Biochemist: The target is a DUF2867 domain-containing protein from Amycolatopsis, with this sequence: MELTGADVDNIPRRNVRVPVREFARVWYVAEQGLDADPRSWALFGVAQTCRWLACATVRPTGQRPYLAGAPVTGRFGLAHEETIEAEAIAADVLLFRRPVPLWLQDRPGWALSVHRTFSWAWHKSGILPVEIPAGTPGG

The starting minibinder is: MSKKSDKELSDDEYQELFQNFYEIYRFTAALKIDENGDLTITDKDIDDLIESYKEYRASMGLPPLNKKAVKWLRKQVKVQVEDYKKR

This is the structural model for those sequences.
Amino acid sequence: MELTGADVDNIPRRNVRVPVREFARVWYVAEQGLDADPRSWALFGVAQTCRWLACATVRPTGQRPYLAGAPVTGRFGLAHEETIEAEAIAADVLLFRRPVPLWLQDRPGWALSVHRTFSWAWHKSGILPVEIPAGTPGG
Amino acid sequence: MSKKSDKELSDDEYQELFQNFYEIYRFTAALKIDENGDLTITDKDIDDLIESYKEYRASMGLPPLNKKAVKWLRKQVKVQVEDYKKR
Repeated sequence: MELTGADVDNIPRRNVRVPVREFARVWYVAEQGLDADPRSWALFGVAQTCRWLACATVRPTGQRPYLAGAPVTGRFGLAHEETIEAEAIAADVLLFRRPVPLWLQDRPGWALSVHRTFSWAWHKSGILPVEIPAGTPGG
Repeated sequence: MSKKSDKELSDDEYQELFQNFYEIYRFTAALKIDENGDLTITDKDIDDLIESYKEYRASMGLPPLNKKAVKWLRKQVKVQVEDYKKR
């Protein structure tokens, strides 16, 4: 989806433990990448997780807007500390689940991307979930 | 209180169902676009998508979809297919 200034301004600061400006940059890159490659489950995993952390309204082309849901459990409601922690744990459990469920095999890179986004934005790991191109707009 | 198989979902429950299902549909539909840009999704593809979603829900420990919810999801896929054809 196309990010707006309002989407960025509305990011709840309590929901991310990295600088909000850096979170918004990662989110922007993920959304632009997903618009350019709508088949990427990996980019979708990053964008989906960012949308929920940001408490975003998702605006699909030609469709009714809806509030972002939790990426793993599908929990309806605004993200906050307790639910973010639970969802990050759910992503970990899913990533290491054996045997890998058939539905998950059909989503290459999605679970890893969700995990990486939580690890970076919430647990402050050192690894960005997407590559940031040199000269990224607006920063 | 036990859930009846034909119980109508609330508007909020349908909204939650749509949120989770629509993102999965979008990726499936993209795989079914042919060289002319036409969407070639079949009734079998729709059935397979819904079965995959049921498996996801079971993996998350969520309640099984009732018959009305499955029928509603099938209708939403057909609406999305028609909207694509009008693009």

Structural biologist: All structures here are predicted, and each binding verdict is computed from the modelled interface, not measured.

Biochemist: What does E23R do in the binder's first helix?

Structural biologist: That mutant is predicted to bind far more weakly. E23 hydrogen-bonds to target Y66, while the arginine version has no reliable placement. Replacing a hydrogen-bond acceptor with a longer, positive donor may suit this site poorly. The starting design remains the incumbent, our best so far.

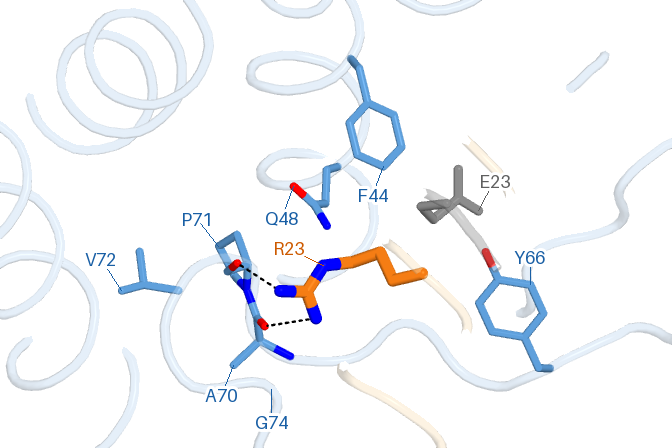
E23R, with the old side chain gray, the new one orange, and target residues including F44, Q48 and Y66 blue. In every panel, a dashed line is a polar contact in that particular model; the description keeps to bonds found in a majority of the models.

Biochemist: And Q80K, in helix 3?

Structural biologist: The modelled interaction gets weaker. Q80 only grazes target Q63, and with lysine the binding arrangement becomes uncertain. So marginal a contact does little to explain the loss. Q80 stays.

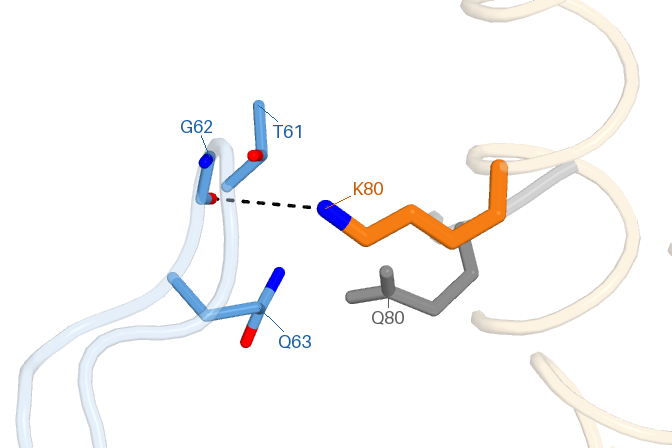
Q80K beside target T61, G62 and Q63.

Biochemist: How does E16Y+Q19M+F27V fare, all in helix 1?

Structural biologist: Predicted binding is about the same, so the incumbent stands. Y16 rests on target F76 as the glutamate does. M19 keeps target Y66 but leaves F76, and the smaller V27 keeps target R39 and W41 but gives up S40 and F44. Binder M60 gains target T73, which might offset those losses.

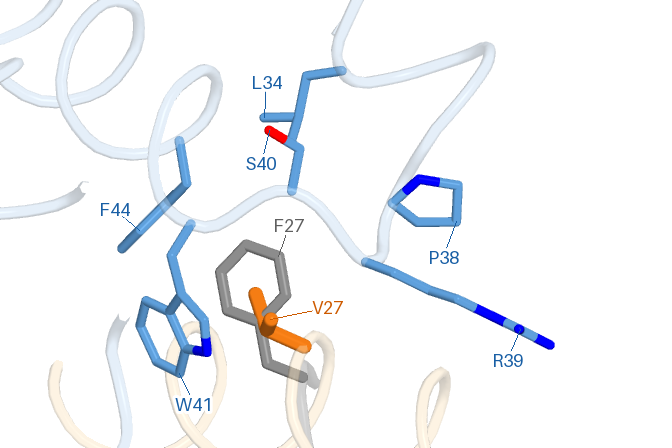
F27V with target R39, S40, W41 and F44.

Biochemist: What about I24Y+E55I, across helices 1 and 2?

Structural biologist: The pair is expected to hurt badly and is dropped. I24 just brushes target W41 and R107, while E55 lies against target W103 and hydrogen-bonds to its backbone. An isoleucine side chain cannot make that bond, and tyrosine may crowd position 24, but there is no dependable mutant complex to check either idea against.

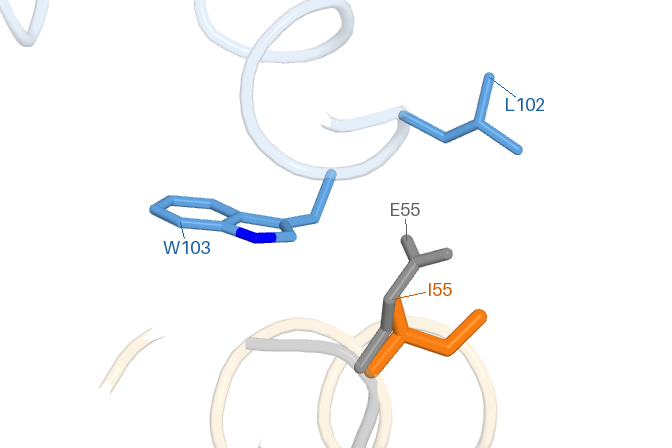
E55I laid onto the incumbent's pose, near target L102 and W103.

Biochemist: What happens with F27Y+A30F+M60Q?

Structural biologist: Modelled binding is much weaker, so none is kept. In the incumbent, F27 meets target R39, S40, W41 and F44, A30 skims R39, and M60 in helix 2 sits on target V72 and W103. The mutant cannot be placed with confidence. Added bulk in helix 1 or a polar amide against hydrophobic residues could be responsible.

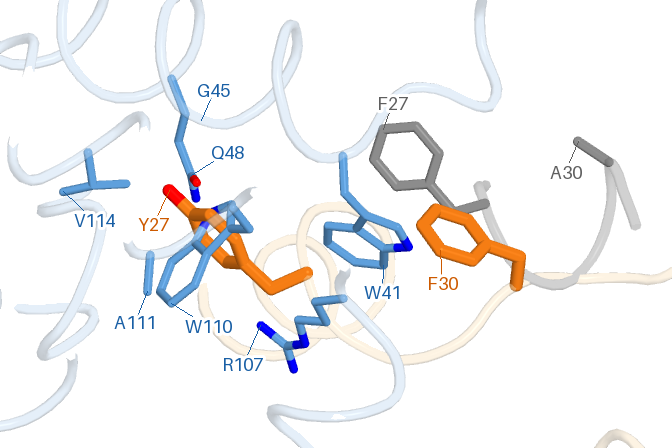
F27Y+A30F laid onto the incumbent's pose, with target residues including W41, Q48 and R107.

Biochemist: And F27P+L62Y, in helix 1 and a loop?

Structural biologist: This mutant is predicted to bind more tightly and becomes the incumbent. L62 hardly reaches target T73, whereas Y62 hydrogen-bonds to its backbone. P27 has no lasting contact, but binder F18, Y22 and Y25 gain packing on target P60, V58 and W41, respectively. Proline may alter how the helix lies, though neither edit can be credited alone.

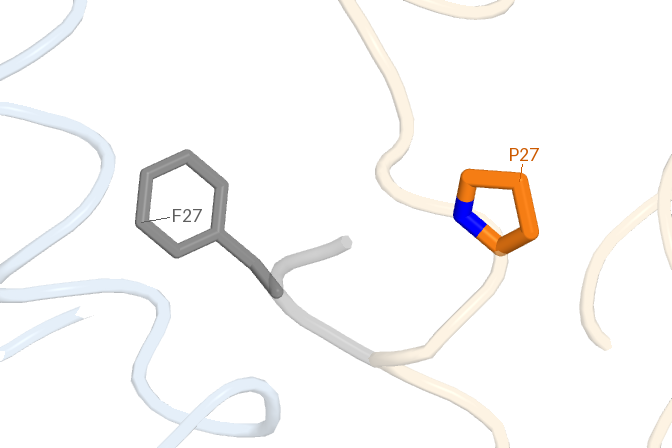
F27P, with the old binder laid onto the new pose and no target residue near enough to draw.

Biochemist: What does A29F+K32R do, late in helix 1?

Structural biologist: It weakens the modelled interaction and is discarded. A29 sits against target W41, and phenylalanine loses that contact, perhaps because its ring doesn't fit. Position 32 has no persistent partner either way. Farther along, binder F18 leaves target P60 and Q63, while Y22 trades target V58 for Q63.

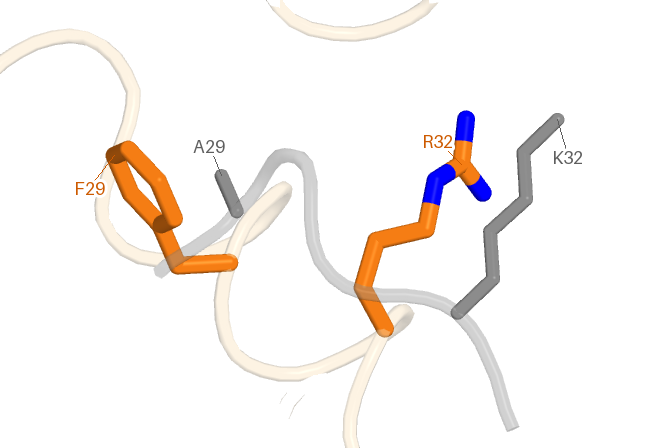
A29F+K32R, with the old binder laid onto the new pose and no target residue within drawing range.

Biochemist: How about Q19D in helix 1?

Structural biologist: It is expected to hurt, so Q19 stays. Glutamine spans target Y66 and F76, while aspartate reaches only Y66. Binder F18 and Y22 lose some packing, and E23 loses a hydrogen bond to the backbone of target G69. A negative charge may be unwelcome against this aromatic patch.

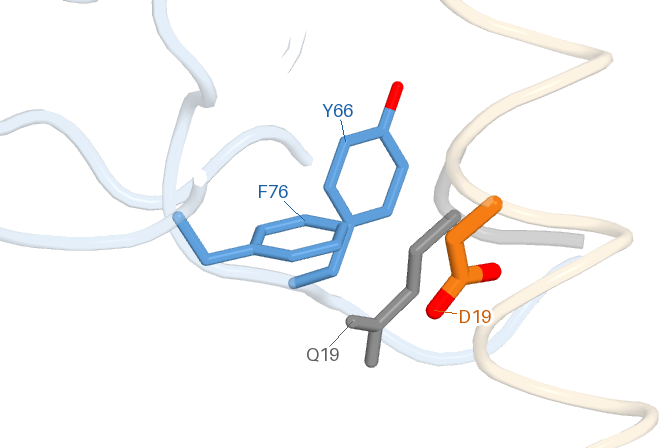
Q19D next to target Y66 and F76.

Biochemist: And Q19M+T28F+Q80E?

Structural biologist: That mutant is predicted to bind more weakly, leaving the incumbent in place. M19 preserves the packing on target Y66 and F76. However, T28 and Q80 hydrogen-bond to the target backbone at P38 and T61, and neither replacement holds a contact. Those losses may outweigh the new bonds to target R107 and L102 elsewhere.

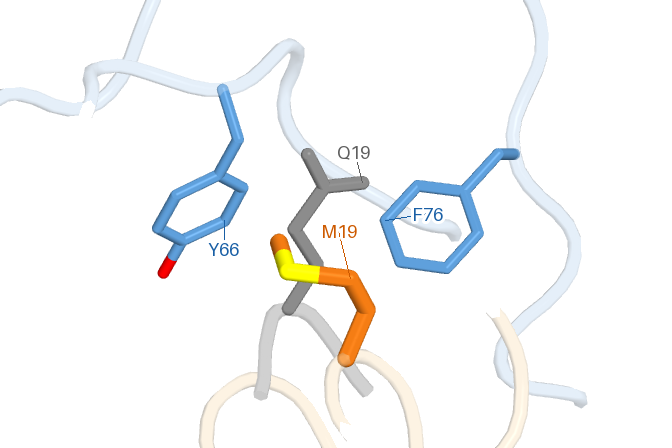
Q19M alongside target Y66 and F76.

Biochemist: What comes of F18Y in helix 1?

Structural biologist: The modelled interaction gets far weaker, and F18 is retained. Its ring lies on target P60 and Q63, but the tyrosine version has no trustworthy pose. The added hydroxyl might be hard to accommodate, although the contacts don't explain so large an effect.

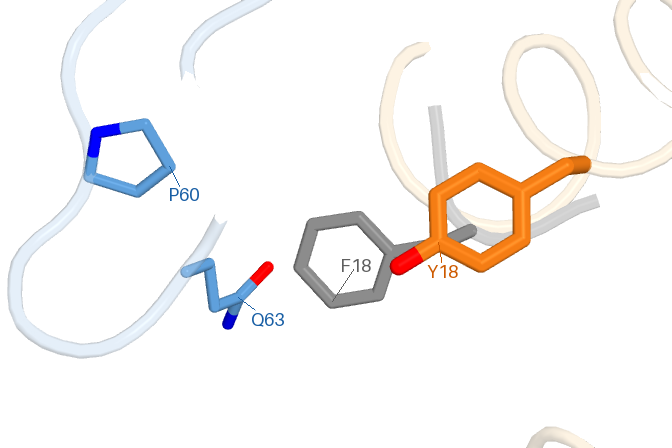
F18Y near target P60 and Q63.

Biochemist: And L31Q, near the end of that helix?

Structural biologist: It is expected to help, and it joins the incumbent. Leucine simply leans on target R39. Glutamine keeps that packing and adds a hydrogen bond to the R39 backbone, plausibly a better match for a polar loop. The binder also shifts: N20, Y22 and E23 gain target G74, Q63 and F44, respectively, while F18 leaves target P60 and Q63.

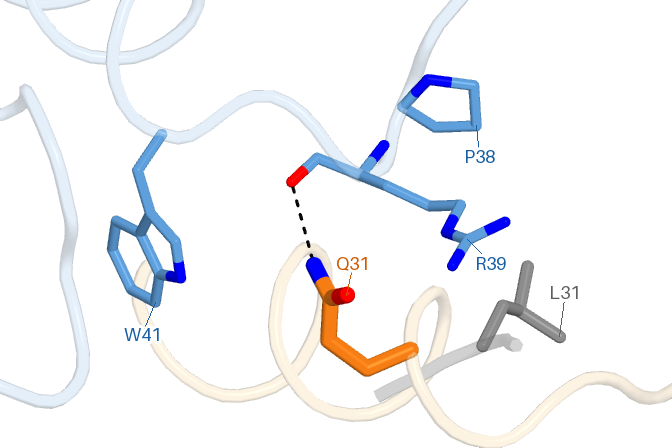
L31Q with target P38, R39 and W41.

Biochemist: What does E55D do in helix 2?

Structural biologist: Predicted binding hardly changes, so E55 stays. Both acids rest against target W103, and the shorter aspartate also hydrogen-bonds to its backbone. An extra bond need not bring a net gain, since polar groups give up water to form it.

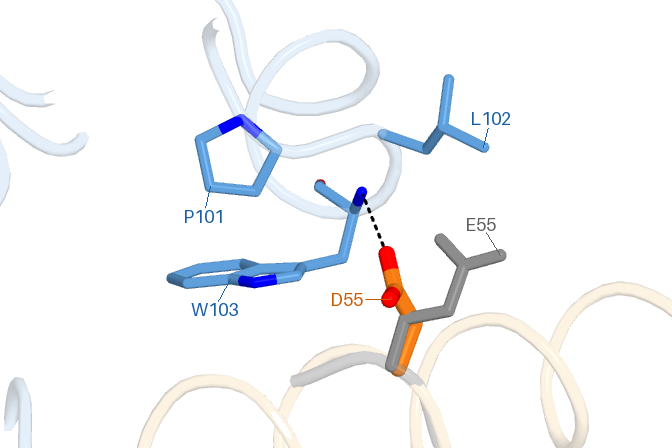
E55D beside target P101, L102 and W103.

Biochemist: How does Q19N+Y22M+S59D fare, across helices 1 and 2?

Structural biologist: It is predicted to bind far more tightly, and all three edits enter the incumbent. D59 keeps serine's hydrogen bond and packing with target W103 and adds a salt bridge to target R97. N19 retains only target Y66, and M22 only target Q63. Binder R26 now engages target P60 and Q63, and P27 gains target R39. The charge pair is an attractive explanation, but no mutant isolates it.

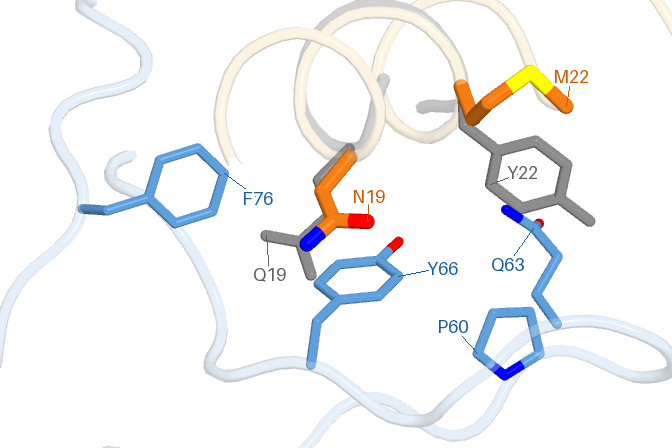
Q19N+Y22M among target P60, Q63, Y66 and F76.

Biochemist: What about N20D+P27V+A30K in helix 1?

Structural biologist: Together they are expected to hurt greatly, and none carries forward. Position 20 moves from target F76 to R75, V27 keeps target W41 and F44 but loses R39, and K30 reproduces alanine's contacts with target P38 and R39. Binder M22 also leaves target Q63. Lysine beside arginine may be repulsive, though the edits' effects can't be separated.

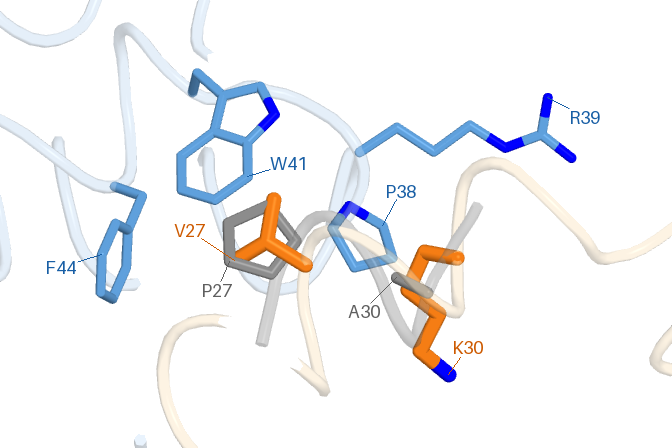
P27V+A30K against target P38, R39, W41 and F44.

Biochemist: And E23P+Y56W, in helices 1 and 2?

Structural biologist: Modelled binding weakens, so the incumbent holds. Y56 hydrogen-bonds to the target backbone at V72, T73 and G74. Tryptophan keeps the V72 bond but merely rests against the other two, suggesting that a hydroxyl suits this loop better. P23 still meets target F44 and Y66, though a proline here could distort the helix.

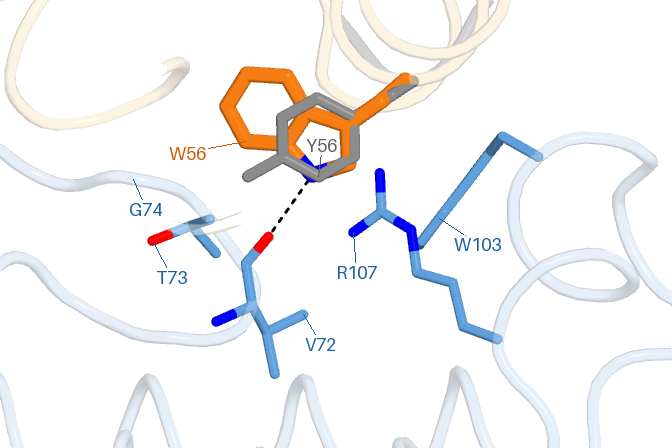
Y56W with target V72, T73, G74 and W103.

Biochemist: What is the result of N20S+R26Q+K71E?

Structural biologist: The mutant is predicted to bind much more weakly and is set aside. S20 loses asparagine's contact with target F76. R26 lies on target P60 and hydrogen-bonds to Q63, whereas the shorter Q26 only grazes Q63. Position 71 in helix 3 has no stable contact either way, so the helix 1 edits seem the likelier cause.

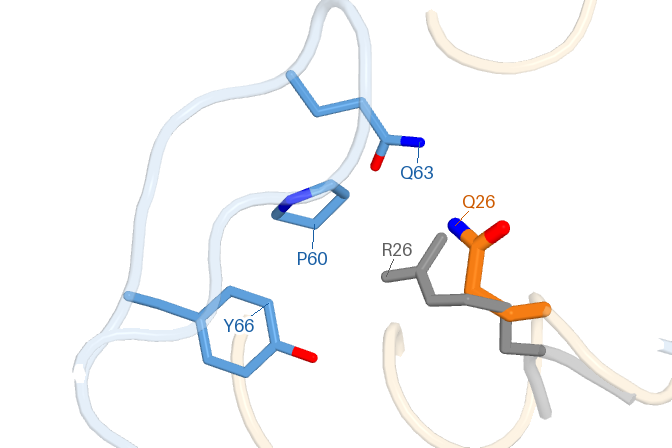
R26Q near target P60, Q63 and Y66.

Biochemist: And R26V+Y62A?

Structural biologist: The modelled interaction stays roughly level, and the incumbent is unchanged. V26 keeps target P60 without the bond to Q63, and A62 gives up the bond to target T73. Binder N20 and E23 gain hydrogen bonds to the target backbone at G74 and G69, possibly compensating. Neither lost bond looks indispensable.

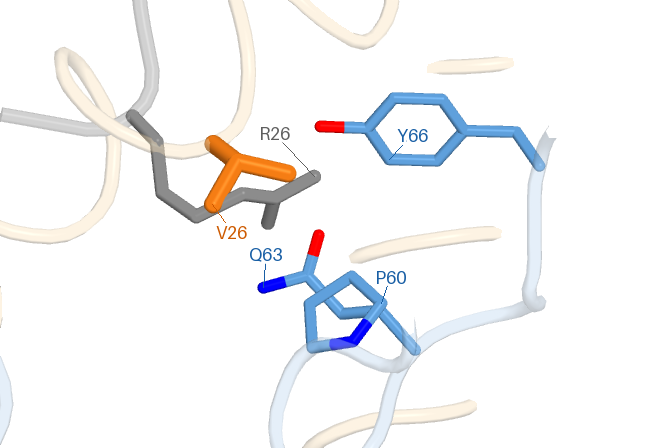
R26V beside target P60, Q63 and Y66.

Biochemist: How about N19L+Q31Y in helix 1?

Structural biologist: Predicted binding falls sharply, so neither is adopted. L19 adds target F76 to its Y66 contact, while Y31 replaces packing on target R39 with a hydrogen bond from its own backbone. The binder shifts, and E16, M22 and E23 lose target F76, Q63 and F44, respectively. That rearrangement may cost more than the new contacts repay.

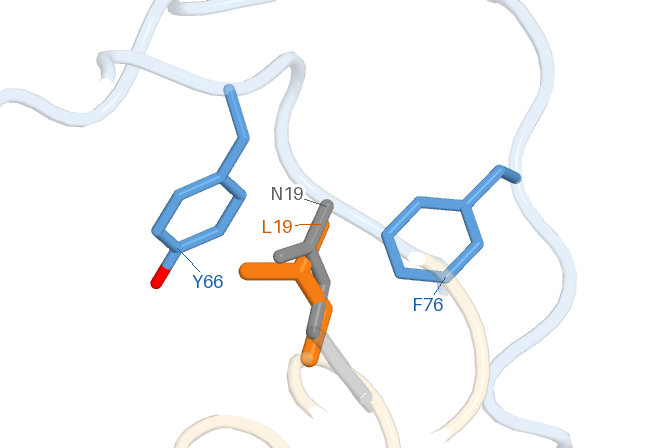
N19L with target Y66 and F76.

Biochemist: What does E16Q+T40H do?

Structural biologist: It is expected to make little difference and isn't carried forward. Q16 in helix 1 lies on target F76 just as glutamate does, suggesting that the charge matters little there. Binder loop position 40 makes no sustained contact with either side chain.

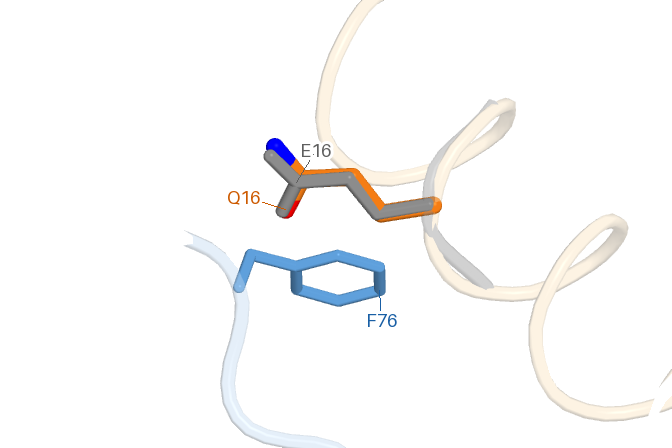
E16Q next to target F76.

Biochemist: Which design comes out best overall?

Structural biologist: The incumbent carrying Q19N+Y22M+F27P+L31Q+S59D+L62Y, which is predicted to bind far more tightly than the start and has a confidently modelled interface. Its sequence is: MSKKSDKELSDDEYQELFNNFMEIYRPTAAQKIDENGDLTITDKDIDDLIESYKEYRADMGYPPLNKKAVKWLRKQVKVQVEDYKKR

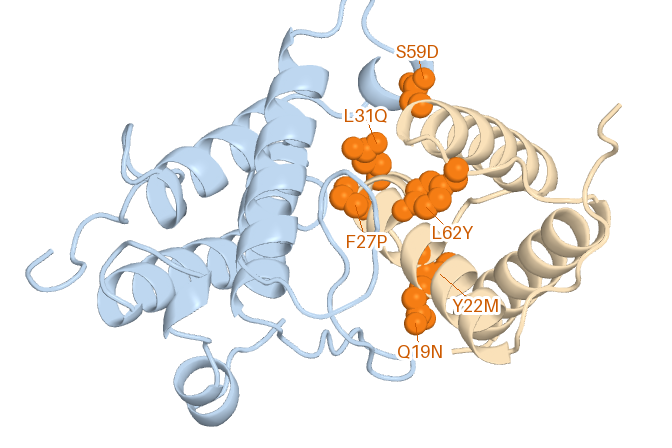
The final complex, with the target pale blue, the binder pale orange and the side chains changed from the start as orange spheres.

Biochemist: So what does this target want from a binder?

Structural biologist: The predictions favor two contact surfaces. On binder helix 2, they favor surrounding target W103 with an acid of either length at 55, a tyrosine at 56 that bonds to the target backbone from V72 to G74, an aspartate at 59 that pairs with target R97, and a hydrophobic methionine at 60.

On helix 1, they favor neutral amides at 19 and 20 against target Y66 and F76, methionine at 22 by target Q63, and glutamate at 23 against target F44 and Y66. Position 26 seems to need packing on target P60, which arginine or valine supplies. Around target R39, they favor compact residues at 27 and 30 and glutamine at 31. Only L31Q shows a gain on its own, so preferences drawn from combined edits are less certain.

Binder positions 16, 40 and 62 appear tolerant. The predictions disfavor tyrosine at 18, aspartate at 19, arginine at 23 and lysine at 80. More tentatively, they argue against large aromatics at 28 through 31 and against giving up Y56's hydrogen bonds to the target backbone.